# Designing a minibinder against a Prevotellaceae HD domain-containing protein

The target was an HD domain-containing protein from Prevotellaceae.

Target sequence: MNRTQRLSQRVIEYYADNAPVASQIMHTQSVAHFARLIAETEGLDNKTCEMMEEAAWLHDIGCPPARQKYGDSKPPHQECEGKRMVHEWLDNDPDFTAKETSWLADAVGGHHRVTEAHRLHFEPLFEADLIVNLFEGYYKPDMAQHFVNSGAVSTSTGLALFEKLFGAK

Starting minibinder: FVEDLDDEERNAYIYSSAYLRNGADASPAERREELEELRALVEQGGPVARRIARRVLENAHRKREIDDEFYRQALAVIEA

Every structure and outcome here came from computation, and none was measured in an assay.

## Helix 1 facing the target's His112 and Lys140

We began with Tyr15→Met/Arg21→Gln in the binder, and binding was expected to decrease relative to the starting design. Tyr15 had hydrogen-bonded to the backbone of the target's His112 and packed against His112 and Phe126. Arg21 had made a salt bridge to the target's Asp142, rested on Met143 and bonded through its backbone to Lys140. The candidate could not be placed reliably, and with a ring and a charge removed together, we could not apportion the blame.

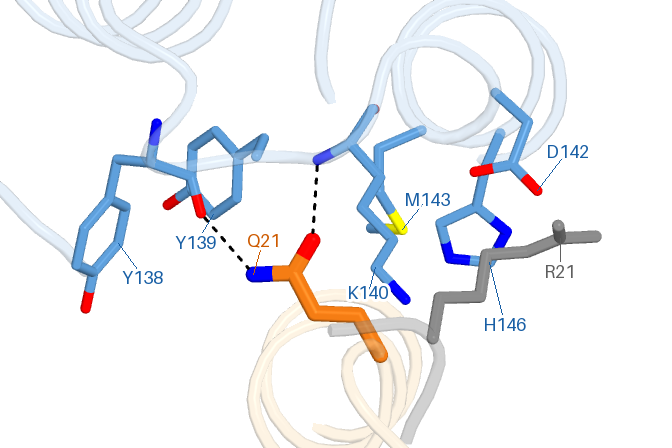
Arg21→Gln near the target's Lys140, Asp142 and Met143, with the old side chain in gray, the new one in orange and target residues in blue. These views use one predicted model apiece and draw its polar contacts as dashes; the text goes by what most predictions agree on, which may be fewer bonds.

Next came Tyr15→Val, after which predicted binding was far worse than that of the starting design. No dependable pose emerged. Valine is short and has no polar group, so it presumably could neither fill the space by the target's Phe126 nor bond to His112.

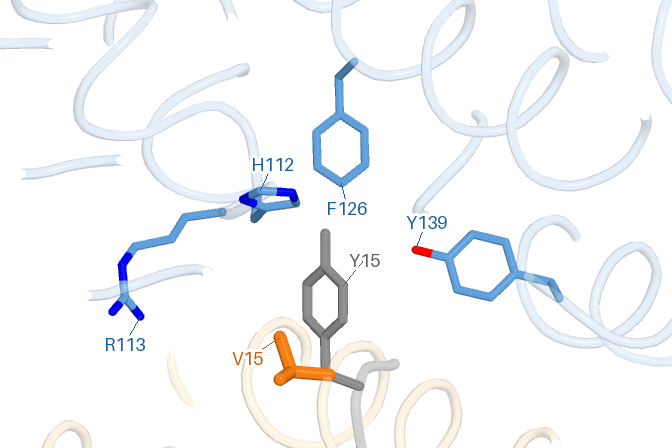
Tyr15→Val beside the target's His112 and Phe126.

With Tyr15→Trp, engagement with the target likely intensified a great deal. Tryptophan kept the hydrogen bond to the target's His112 backbone, and its packing now took in Leu130, Tyr139 and Phe147 as well as Phe126. A broader ring that still carries a hydrogen-bond donor seemed to suit this greasy patch. Among other shifts, the binder's Asn11 reached the target's Arg113, while Arg21 gave up its salt bridge. This candidate became the current lead.

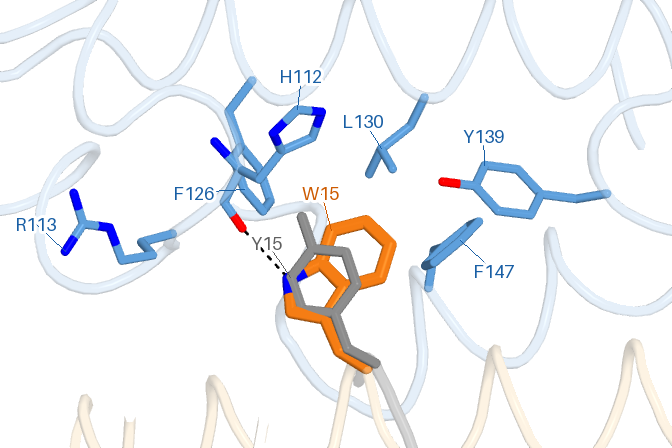
Tyr15→Trp among the target's His112, Phe126, Leu130, Tyr139 and Phe147.

Once we considered Trp15→Phe/Asn22→Arg, binding was expected to fall far below the current lead, and the complex could not be modelled with confidence. Phenylalanine is aromatic but has no donor for the target's His112, which offered one explanation. However, the binder's Asn22 had only grazed the target around Lys140, and a long, positive arginine there might also have done harm.

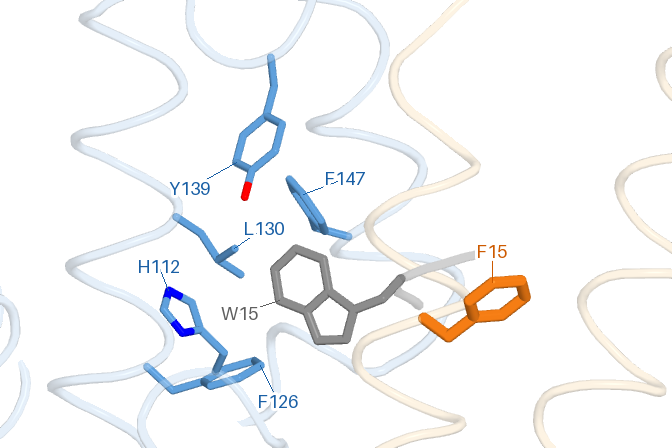
Trp15→Phe with the target's His112, Phe126, Tyr139 and Phe147.

## Helix 2 around the target's Pro76

Predicted binding after Gln44→Glu was on par with the current lead. The glutamine had only brushed the target's Pro76 and Arg113. Glutamate formed a salt bridge with Arg113, and the binder's Arg21 recovered its bridge to the target's Asp142. Perhaps these charge pairs barely repaid the cost of shedding water. We did not keep the swap.

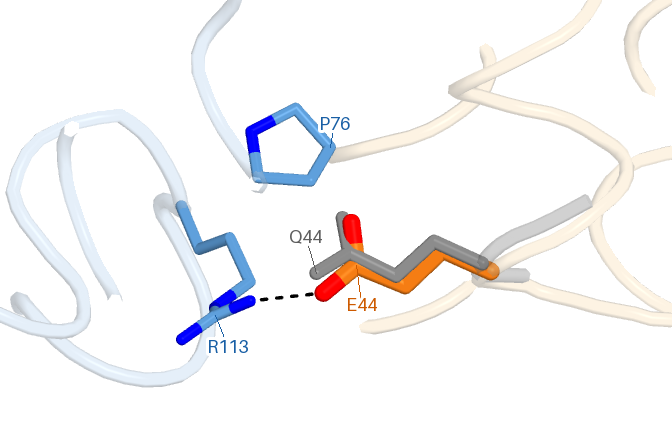
Gln44→Glu near the target's Pro76 and Arg113.

The Ala40→Leu candidate likely engaged the target more strongly. Alanine had touched only the target's Pro76, whereas leucine also reached Lys74 and His77, plausibly covering surface that a methyl group left open. Helix 1 adjusted too: the binder's Arg21 settled against the target's Tyr138 and Tyr139, and Trp15 lost its packing on Leu130, Tyr139 and Phe147. We carried Leu40 forward alongside Trp15.

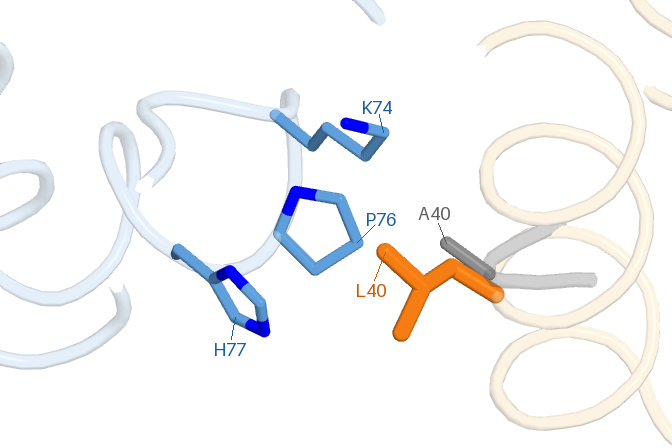
Ala40→Leu against the target's Lys74, Pro76 and His77.

## Along the face of helix 1

When we turned to Arg10→Pro, binding was expected to drop steeply from the current lead. Arg10 had hydrogen-bonded to the backbone of the target's Ser150 and packed against Gly151. Proline cannot donate that bond, and it also tends to break helices. Either could explain why the candidate found no credible pose.

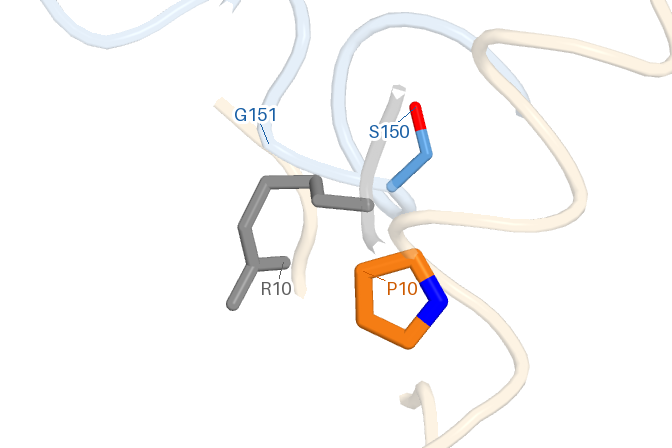
Arg10→Pro next to the target's Ser150 and Gly151.

After Ser17→Asp/Arg21→Tyr, predicted binding was better than that of the current lead. Serine had simply rested against the target's His146, and aspartate added a hydrogen bond to it. Tyrosine left arginine's partners, the target's Tyr138 and Tyr139, to lie across Lys140, Asp142, Met143 and His146. It hydrogen-bonded to Asp142 and, through its backbone, to Lys140.

Elsewhere, the binder's Asp25 regained a salt bridge with the target's Lys140 and Trp15 returned to Phe147, while Tyr13 and Ile14 let go of His146. Both swaps looked chemically well matched, but neither could claim the gain alone. The pair joined the current lead.

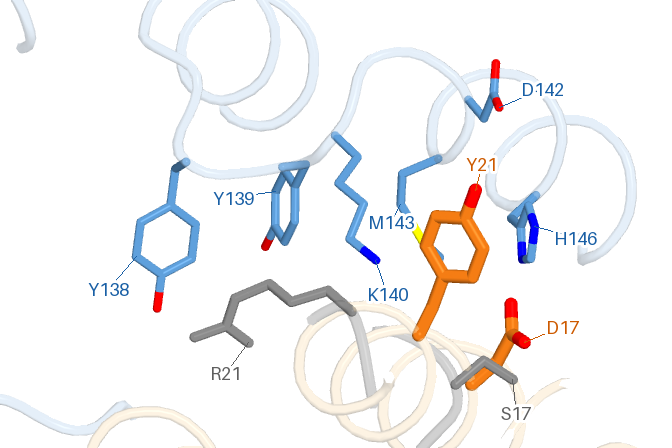
Ser17→Asp/Arg21→Tyr facing the target's Lys140, Asp142, Met143 and His146.

With Glu8→Val, engagement likely faded sharply, and the binder's placement became uncertain. Glu8 had merely packed against the target's Thr115, so the contacts did not explain a loss this large. Valine's poor fit to helices was one possibility.

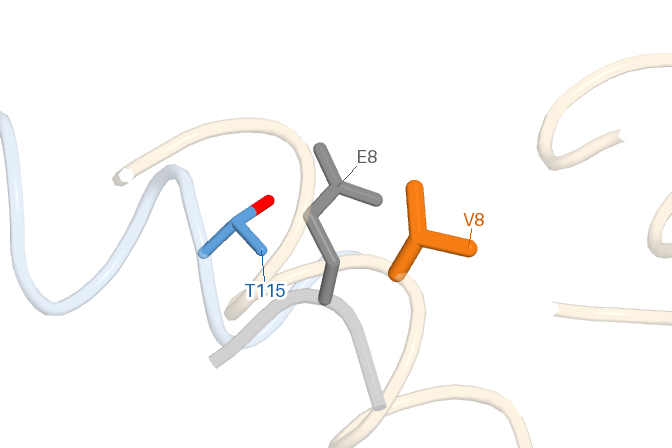
Glu8→Val beside the target's Thr115.

Once Trp15→Met was considered, binding was expected to decrease greatly, with no trustworthy pose. Tryptophan had been bonding to the target's His112 backbone and packing against His112, Phe126 and Phe147. Methionine is hydrophobic, but offers neither a flat ring nor a donor. Only tyrosine and tryptophan had held up at this position, which suggested that it needed both features.

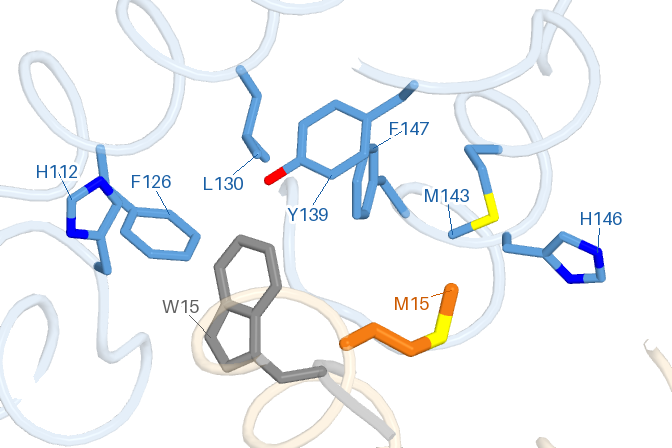
Trp15→Met among the target's His112, Phe126 and Phe147.

Predicted binding after Tyr21→Phe was far worse than that of the current lead. This was an informative comparison, because it removed only a hydroxyl. The ring could in principle still have covered the target's Met143 and His146, yet no convincing complex formed. We inferred that the hydrogen bond to the target's Asp142 mattered a good deal.

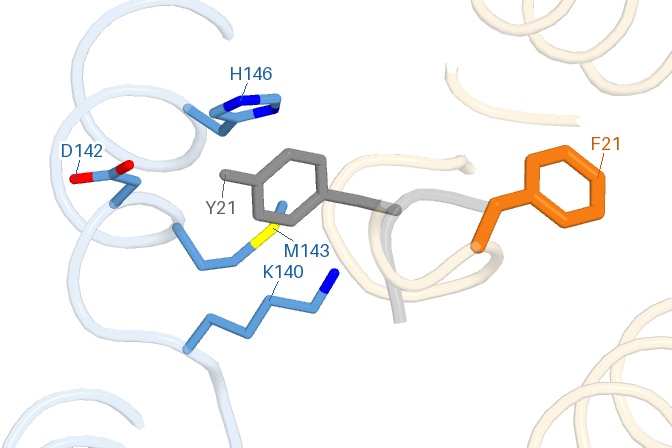
Tyr21→Phe near the target's Lys140, Asp142, Met143 and His146.

## Around the target's Lys74, Thr115 and Asp142

With Glu37→Pro, engagement with the target likely weakened. Proline packed against the target's Lys74 just as glutamate had, and the binder's Glu33 even gained a backbone hydrogen bond to that lysine. The contacts therefore gave no reason for the decline, though proline may have strained helix 2.

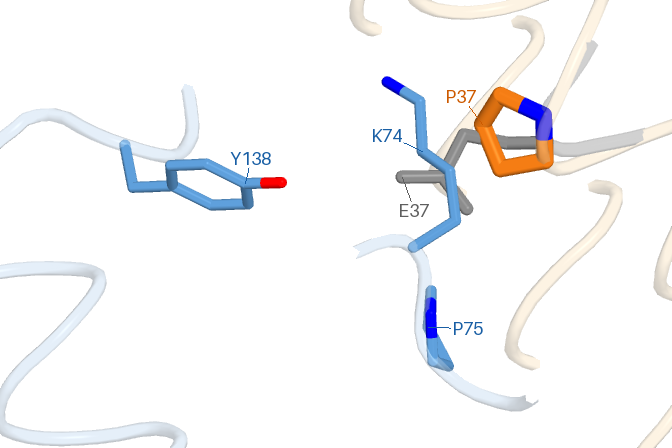
Glu37→Pro by the target's Lys74, Pro75 and Tyr138.

For the Asp7→Trp candidate, binding was expected to sink well below the current lead, and no reliable pose was found. The small, charged aspartate had sat against the target's Thr115. A bulky indole may not have fitted there, or the aspartate may have been helping to stabilize the start of helix 1.

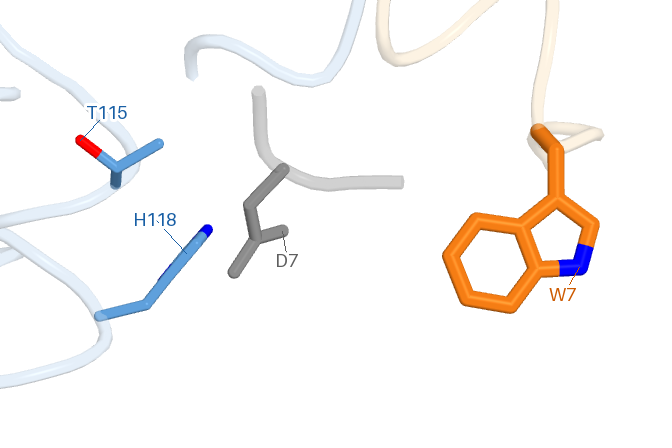
Asp7→Trp near the target's Thr115 and His118.

After Tyr21→Phe/Asp25→Glu, predicted binding was far poorer than that of the current lead, and the pose was unresolved. The binder again lacked the hydroxyl for the target's Asp142, while its acidic partner for Lys140 had grown by one carbon. Since Phe21 alone had already caused a large drop, we learned only that Glu25 did not rescue it.

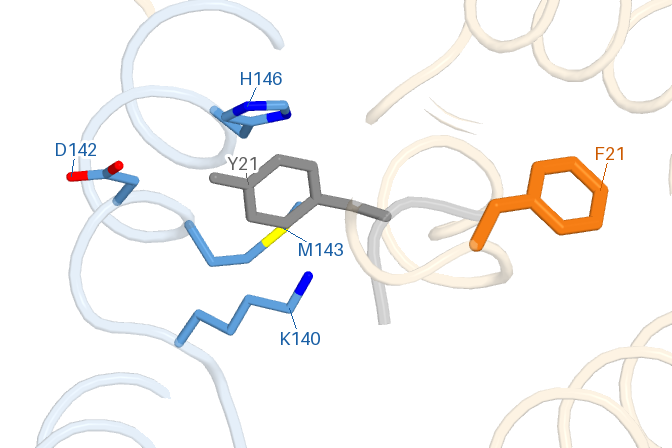
Tyr21→Phe with the target's Lys140, Asp142, Met143 and His146.

With Glu37→Tyr, engagement likely remained steady. Tyrosine kept the packing on the target's Lys74, extended it to Pro75 and hydrogen-bonded to Tyr138. These extra contacts brought no predicted gain, so position 37 appeared tolerant of a larger side chain without rewarding it. The current lead kept its glutamate.

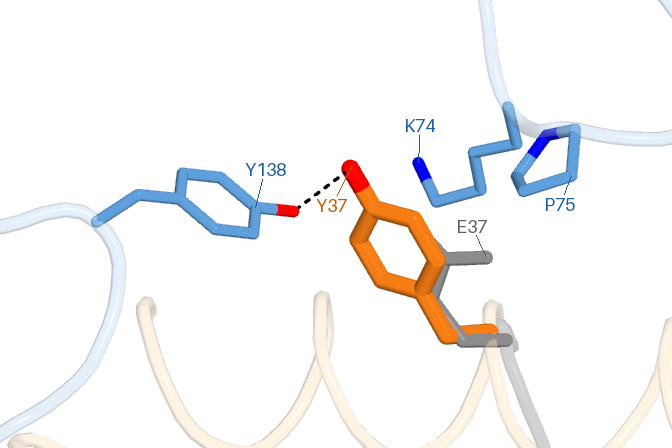
Glu37→Tyr beside the target's Lys74, Pro75 and Tyr138.

Once we considered Tyr21→Leu, binding was expected to decrease heavily relative to the current lead, and the binder could not be confidently positioned. Leucine offered neither the ring that had spanned the target's Lys140 to His146 nor the hydroxyl for Asp142. As with phenylalanine, hydrophobic bulk alone seemed insufficient.

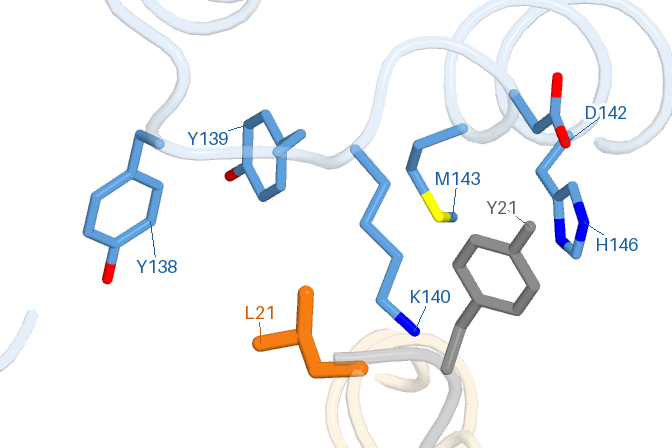
Tyr21→Leu facing the target's Lys140, Asp142, Met143 and His146.

## The whole interface

The best design overall combined Tyr15→Trp/Ser17→Asp/Arg21→Tyr/Ala40→Leu. It was predicted to bind far better than the starting design, with a confidently modelled interface.

Final sequence: FVEDLDDEERNAYIWSDAYLYNGADASPAERREELEELRLLVEQGGPVARRIARRVLENAHRKREIDDEFYRQALAVIEA

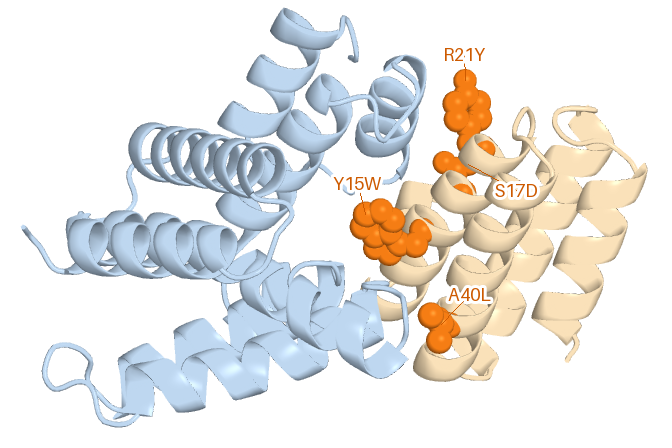
The final complex, with the target in pale blue, the binder in pale orange and the side chains that differ from the start as orange spheres.

So what did this target want from a binder? Above all, the predictions favored two aromatic side chains on helix 1 that could also donate hydrogen bonds. Tryptophan at 15 bonded to the target's His112 backbone and packed against Phe126 and Phe147. Tyrosine at 21 covered the target's Met143 and His146 and bonded to Asp142, and it arrived together with Asp17, a partner for His146.

Around these, the predictions favored keeping the binder's Arg10 by the target's Ser150, and Asp7 and Glu8 by Thr115. The binder's Asn11 and Ile14 also met the target's Val114, and Asp25 paired with Lys140, though none was tested alone. On helix 2, a larger hydrophobic side chain, leucine at 40, was favored over the target's Lys74 and Pro76, while added polar contacts from 37 and 44 made no clear difference.

The swaps to avoid, by these predictions, were purely nonpolar residues at 15 or 21, tryptophan at 7, valine at 8 and proline within either helix.